User: The target is a DUF2007 domain-containing protein from Gammaproteobacteria, possibly just one domain of it: MRRVFSSNDVTETALVRDALVRNGIDVTIQNEHSGHSAVPAFRPPAEIWIRHDHDHDNARRIVGETIAALSTDALPPTWVCSICREENPQSFEACWNCGRDKPGGGRH

The starting design is a 77-residue minibinder: MSKRRRAMSKAFAREFRDIYKEFKELVKELGVDSEEEYEAIMEGLLEVIREELSDREFREAMLFMRRKLKKHLKEAQ

Structure prediction before any mutation:
Amino acid sequence: MRRVFSSNDVTETALVRDALVRNGIDVTIQNEHSGHSAVPAFRPPAEIWIRHDHDHDNARRIVGETIAALSTDALPPTWVCSICREENPQSFEACWNCGRDKPGGGRH
Amino acid sequence: MSKRRRAMSKAFAREFRDIYKEFKELVKELGVDSEEEYEAIMEGLLEVIREELSDREFREAMLFMRRKLKKHLKEAQ
Repeated sequence: MRRVFSSNDVTETALVRDALVRNGIDVTIQNEHSGHSAVPAFRPPAEIWIRHDHDHDNARRIVGETIAALSTDALPPTWVCSICREENPQSFEACWNCGRDKPGGGRH
Repeated sequence: MSKRRRAMSKAFAREFRDIYKEFKELVKELGVDSEEEYEAIMEGLLEVIREELSDREFREAMLFMRRKLKKHLKEAQ
């Protein structure tokens, strides 16, 4: 097994793991939930390991692409519900807080 | 947009609301006070519905919740 990613950022780790799994790469994660209250004062970074060495070059490419995409998105796009004023991710077709439909969400 | 895709997206928004409610109750019960612990709980909850989400929806949900959590922690102290 070989390590391909390490981060203290739970969101980065989740997104990288998801990208690797969706591309058919078999992974395991060490320290995945060490940020829970089990070690509240100090925690090691989460690590993503590939099970099969032949996936190494693909895994490194996918990690690099995933992290690069995060660096180019300073803020994810959102829309604001006019009824309850909550922000919603752009991919939501209804307000998560009040259930009102997203305005103009159809295709063209 | 197809009826099927729109129906799935509306179901996701309702599930997100339920997940966020459950998250707030868990945070309150457990006494979680670190951003990393909040993010770990949210990641675990979103993984329950991961197969219902497109890759884009999952990415946007994760990043959106991270931002809401940062605002919540700021307002608490």

Where does it sit?

Expert: Its three helices span two patches on the target. Helices 2 and 3 meet a helical face carrying V10, T11, A14, L15, D18 and R22. Helix 1 and part of helix 3 meet the stretch from E87 to D101, including the aromatic F92 and W96. All structures and outcomes here are computed, and no binder has been made or tested.

User: What does R6→N do? This arginine in binder helix 1 only grazes the target's E93, D101 and G106.

Expert: It is predicted to be harmless, and the starting design remains the current lead. Asparagine finds no lasting contact, but there was probably little to lose.

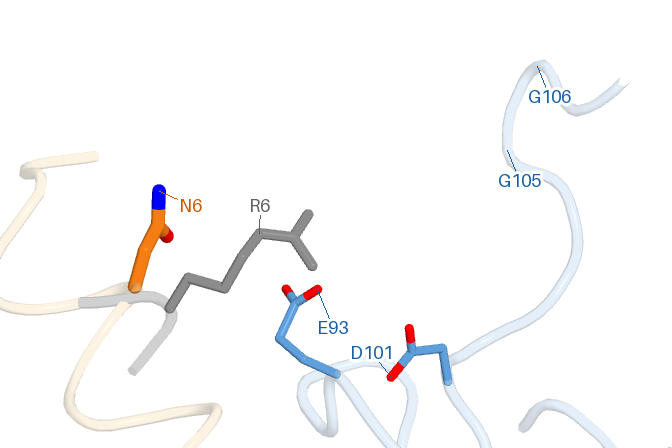
R6→N near target E93, D101 and G106, with the old side chain gray, the new one orange and target residues blue. The close-ups each come from a single predicted structure, whose polar contacts are dashed; the discussion ignores those that don't recur across predictions.

User: And L53→A, at a binder loop position with no stable hold on the target?

Expert: This variant ranks better and becomes the current lead. Alanine makes no contact either, but binder E43 now pairs with target R43, and binder R56 rests against target S91. The benefit may be indirect, through how the loop positions the helices.

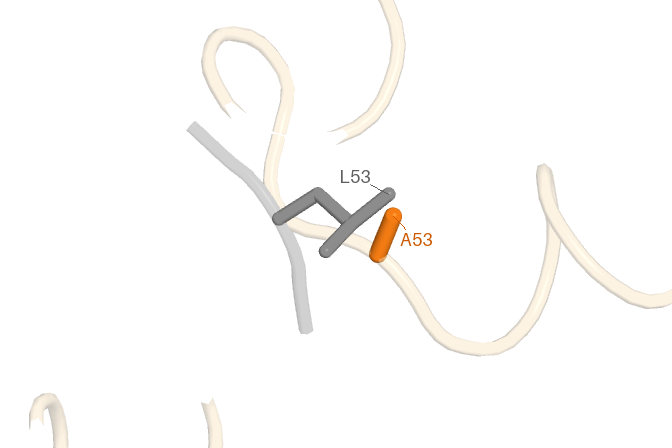
L53→A, with no target residue near enough to draw.

User: Next come Y20→F and E39→K. In helix 1, Y20 leans on target W96. In helix 2, E39 touches target V10, hydrogen-bonds to its backbone and lies near the like-charged D9.

Expert: Together they give a predicted loss and are dropped. F20 still meets W96, while K39 trades V10 for target N8. Losing the V10 contact or the tyrosine hydroxyl could outweigh any relief of charge repulsion.

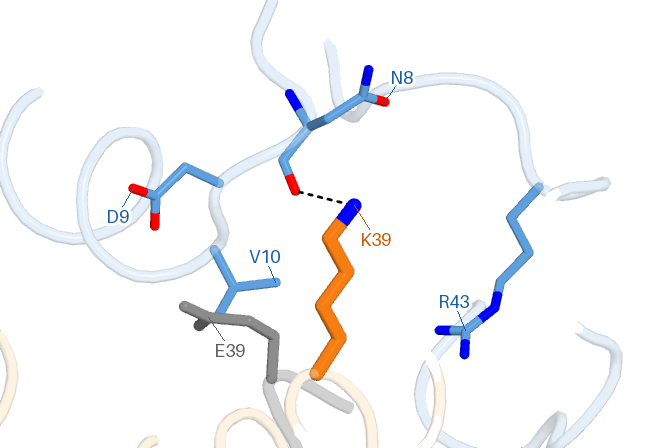
E39→K with target N8, D9, V10 and R43.

User: What about E36→Q in helix 2, where the glutamate brushes target A41 and R43?

Expert: Predicted binding is unchanged, so it is not kept. Glutamine lies against target P40 and hydrogen-bonds to its backbone, which apparently adds little.

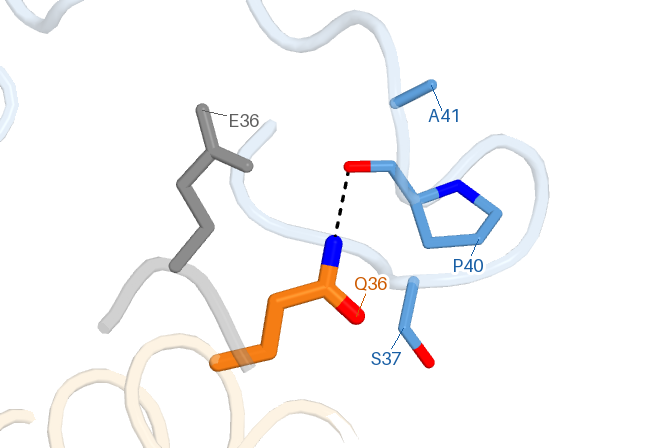
E36→Q with target S37, P40 and A41, the old binder overlaid on the new pose.

User: In the current lead, R6 rests on target E93. How does R6→Q fare?

Expert: It is predicted to be tolerated, and the current lead stands. Glutamine keeps that contact and hydrogen-bonds to E93, suggesting that a positive charge is dispensable here.

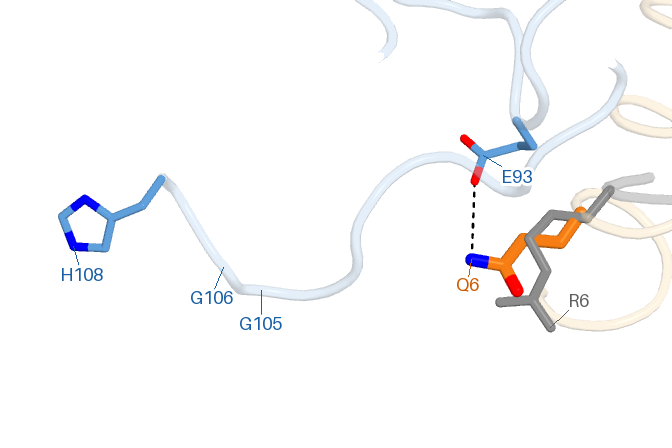
R6→Q with target E93, G105, G106 and H108.

User: F58 in helix 3 sits against target A14. What happens with F58→Y?

Expert: A predicted gain makes this the current lead. Tyrosine lies against target L15 and D18. Its ring can cover the leucine, while its hydroxyl plausibly suits the polar edge by the aspartate.

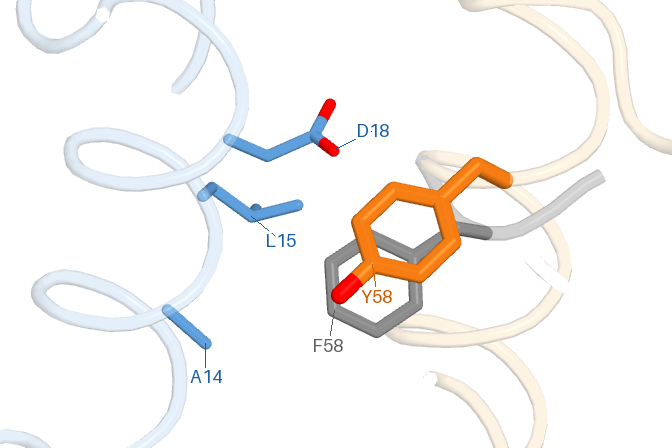
F58→Y with target A14, L15 and D18.

User: How about E43→A with R59→G? In helix 2, E43 touches target A14 near the like-charged E32. In helix 3, R59 skims target L15, A69 and P76.

Expert: The pair ranks about level and is not adopted. The binder shifts, leaving A43 just grazing target V10, and G59 grazing T11, A14 and L15. Neither long side chain seems essential, although opposing effects could cancel.

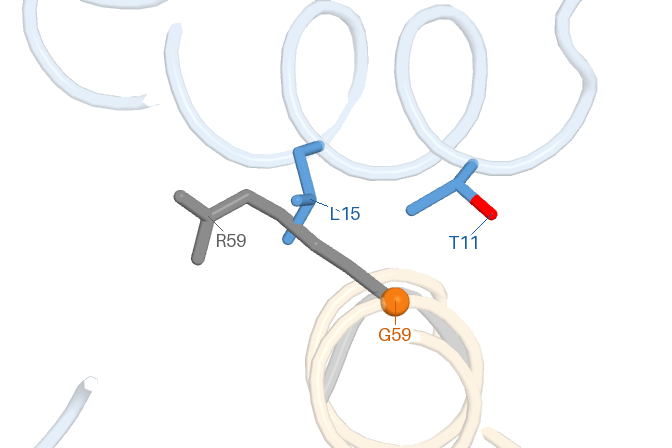
R59→G with target T11 and L15, the old binder overlaid on the new pose.

User: Now E51→A and M62→A. E51 in helix 2 forms a salt bridge with target R22, and M62 in helix 3 contacts target L15.

Expert: Predicted binding is reduced, so both original residues stay. The salt bridge disappears, and A62 still reaches L15 but offers less nonpolar surface. Either change could account for the loss.

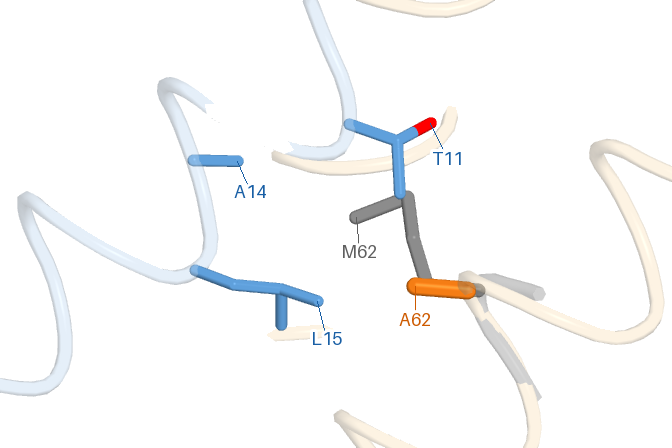
M62→A with target T11, A14 and L15.

User: What does Y58→A do, given that the tyrosine lies on target L15 and D18?

Expert: It is predicted to be severely damaging, and tyrosine stays. Alanine loses both contacts and the binder changes pose. A large ring here probably helps seat helix 3 on the target's helical face.

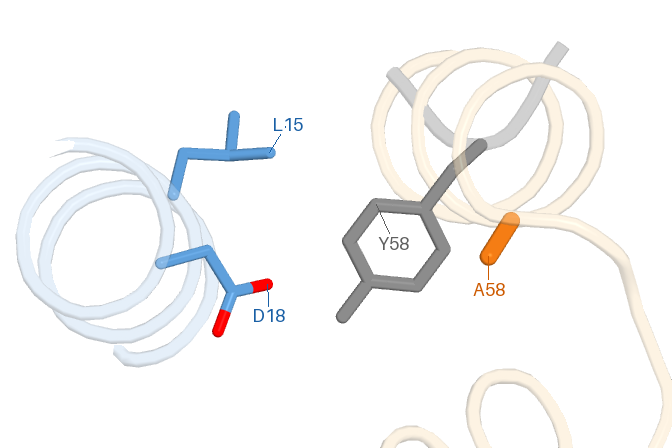
Y58→A with target L15 and D18.

User: The next variant combines E36→Q and E57→D. E36 now forms a salt bridge with target R43, and E57 in helix 3 touches target S91.

Expert: The combination is predicted to be advantageous and becomes the current lead. Q36 holds R43 through a hydrogen bond, while the shorter D57 hydrogen-bonds to S91 and meets target F92. A closer fit at 57 is plausible, but the neutral result for E36→Q alone comes from an earlier lead, so the credit cannot be divided.

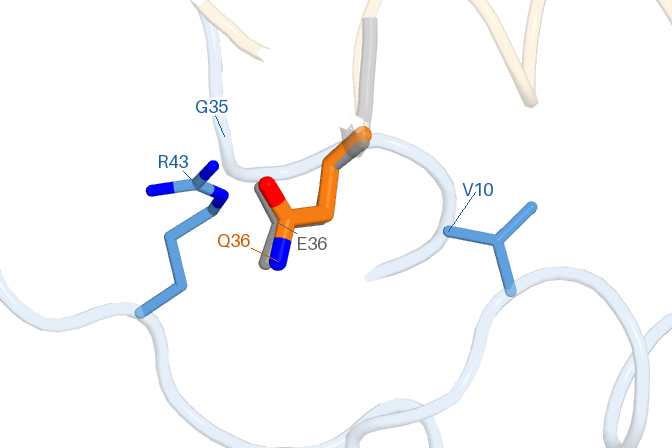
E36→Q with target V10, G35 and R43.

User: And R50→K in helix 2? The arginine lies against target D18 and R22, forming a salt bridge with D18.

Expert: It ranks worse, so arginine stays. Lysine keeps the salt bridge but loses the packing on both residues, and binder E51 no longer pairs with R22. Arginine's broad, flat tip seems to supply more than charge.

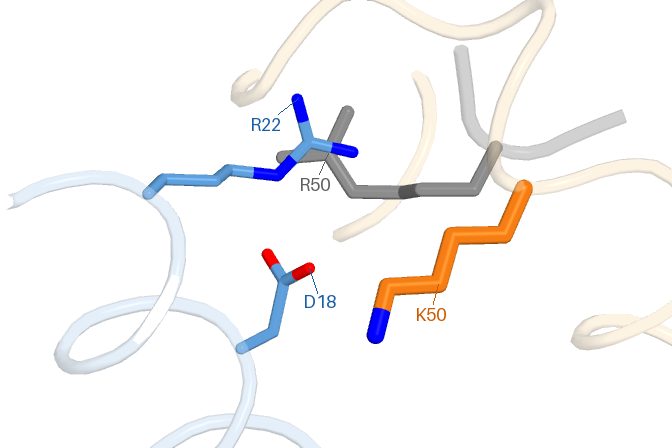
R50→K with target D18 and R22.

User: What of R17→K with E37→D? R17 in helix 1 contacts target W96 and N97 and hydrogen-bonds to the N97 backbone. E37 in helix 2 hardly reaches target G35 and H36.

Expert: Predicted binding holds steady, and neither is carried forward. Both new residues reproduce the old contacts, lysine presumably being long enough to stand in for arginine.

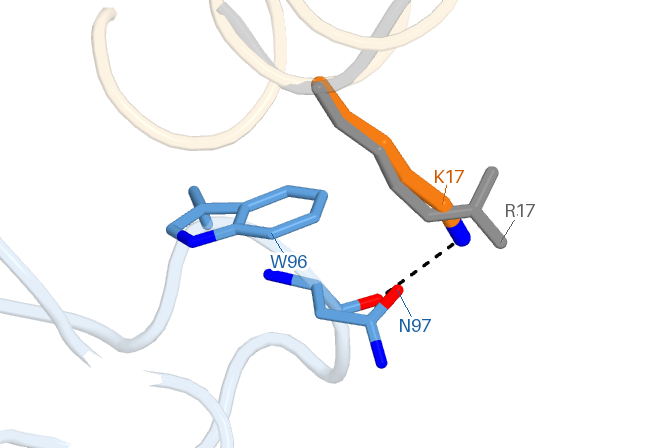
R17→K with target W96 and N97.

User: Then R6→K and S9→E, both in helix 1. R6 now has a salt bridge to target E93. S9 touches E93 and hydrogen-bonds to the backbone of target S91 and E93.

Expert: This pair is predicted to be harmful and is set aside. K6 switches to target D101, while E9 still touches E93 but loses the backbone bonds. Position 6 accepts other substitutions, so suspicion falls on the bulkier, acidic E9, though it is not tried alone.

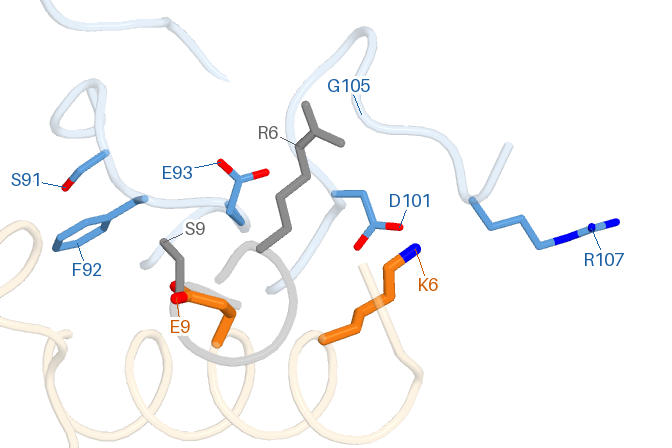
S9→E and R6→K with target S91, F92, E93, D101 and R107.

User: How do R17→N and E60→Q fare? R17 still holds target W96 and N97. E60 in helix 3 hydrogen-bonds to the target's S91 side chain and the backbone of Q90 and S91.

Expert: They bring a predicted loss, leaving the current lead in place. N17 bonds to the backbone of W96 and N97 but stops packing against N97. Q60 keeps only its hydrogen bond to Q90. A carboxylate may suit this cluster of donors better, but the shorter residue at 17 could also matter.

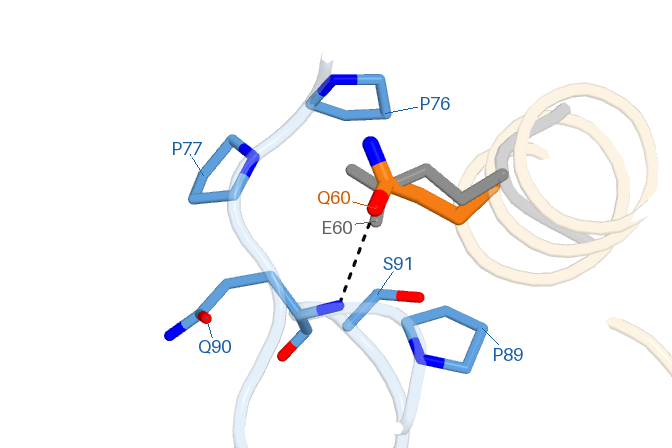
E60→Q with target P89, Q90 and S91.

User: What about R59→L and M62→H? R59 touches target L15, and M62 covers target T11, A14 and L15.

Expert: The variant ranks far worse and is discarded. L59 keeps L15, while H62 keeps T11 and L15 but loses A14. Binder E60 also loses its bond to the S91 side chain. A rigid, polar histidine may fit this largely nonpolar patch poorly, although leucine could share the blame.

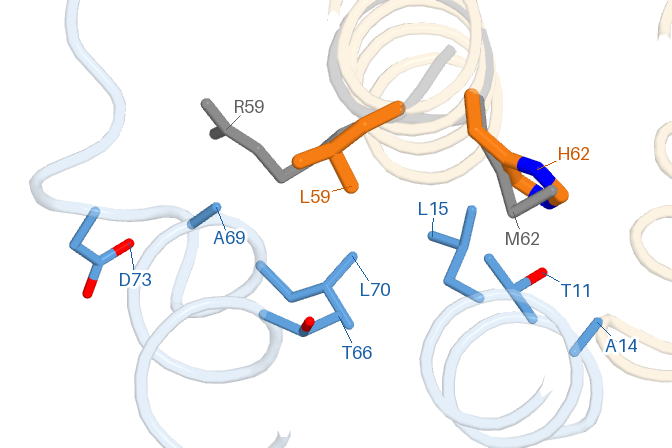
M62→H and R59→L with target T11, A14, L15, L70 and D73.

User: Next are V32→L and A40→S. V32 is in a binder loop with no lasting target contact, and A40 in helix 2 touches target H33.

Expert: Predicted binding is improved, and both enter the current lead. L32 stays clear of the target and S40 only brushes V10, while binder E39 gains a hydrogen bond to target T11. A subtle repositioning of helix 2 is possible, but the contacts do not say which substitution helps.

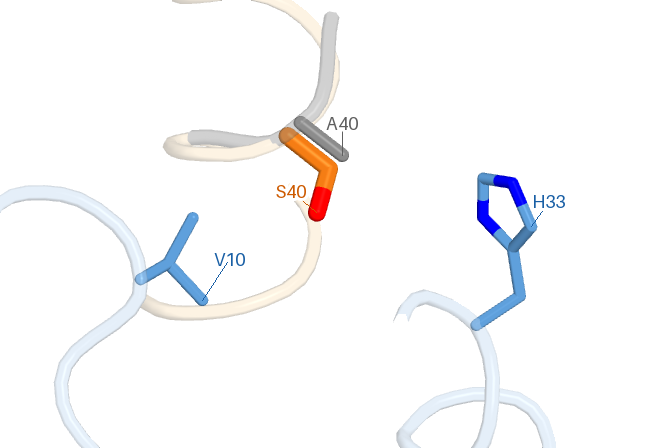
A40→S with target V10 and H33.

User: And R17→K with D55→P? R17 holds target W96 and N97 as before, and D55 sits early in helix 3 near the like-charged target D18.

Expert: The result is a large predicted loss, so neither is kept. K17 preserves its contacts, but P55 has no firm one and the binder moves. Since R17→K is tolerated in an earlier variant, proline is the likelier cause, perhaps by distorting the start of the helix.

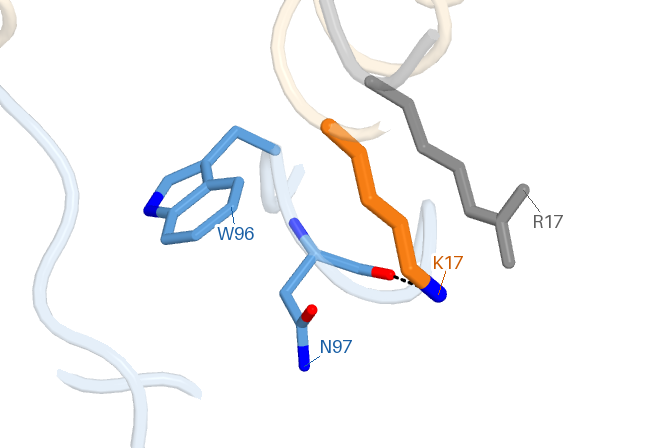
R17→K with target W96 and N97, the old binder overlaid on the new pose.

User: What does E15→M do? This helix 1 glutamate has no regular contact with the target.

Expert: It is predicted to be very harmful, and glutamate stays. Methionine makes no contact either, yet the pose changes, and binder A13 and K21 lose their contacts with target A94 and W96, respectively. Local contacts do not explain this, though E15 may support the binder's own structure.

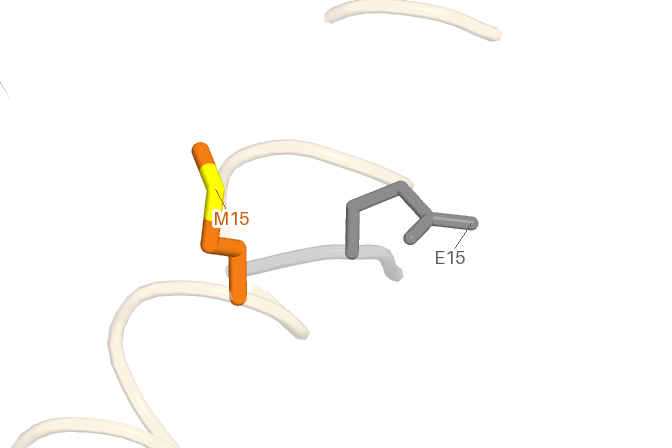
E15→M, with the old binder overlaid on the new pose and no target residue near enough to draw.

User: Which design is best overall?

Expert: The one carrying V32→L, E36→Q, A40→S, L53→A, E57→D and F58→Y. It ranks far better than the start, with a confidently predicted interface: MSKRRRAMSKAFAREFRDIYKEFKELVKELGLDSEQEYESIMEGLLEVIREEASDRDYREAMLFMRRKLKKHLKEAQ

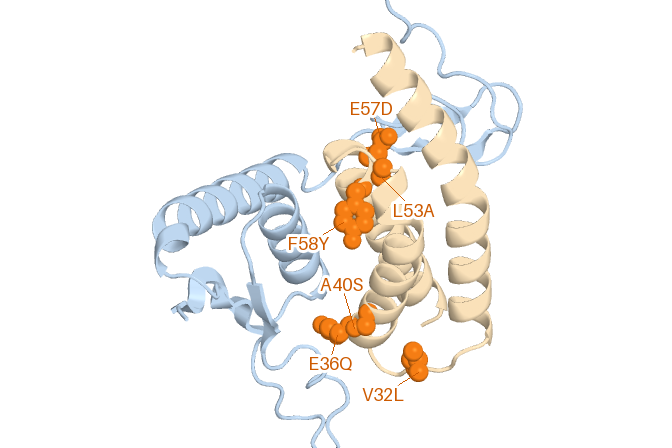
The final complex, with the target pale blue, the binder pale orange and side chains that differ from the start as orange spheres.

User: So what does this target want from a binder?

Expert: On the helical face, the predictions favor tyrosine at binder position 58 over target L15 and D18, and arginine at 50 against D18 and R22. Paired substitutions suggest, less firmly, a flexible nonpolar methionine at 62 and a glutamate at 51 to pair with R22.

Around target Q90 to E93, they favor hydrogen-bonding side chains, namely binder S9, D57 and E60, again judged from pairs. Binder F12, F16 and Y20 cover target F92 and W96, though that aromatic cover is never removed to gauge its worth. Arginine or lysine suits position 17, and position 6 is permissive.

The predictions argue against alanine at 58, lysine at 50 and methionine at 15, and probably against glutamate at 9, proline at 55 and histidine at 62. Positions that do not touch the target still deserve care, since alanine at 53 is predicted to help and replacing E15 with methionine to do great harm.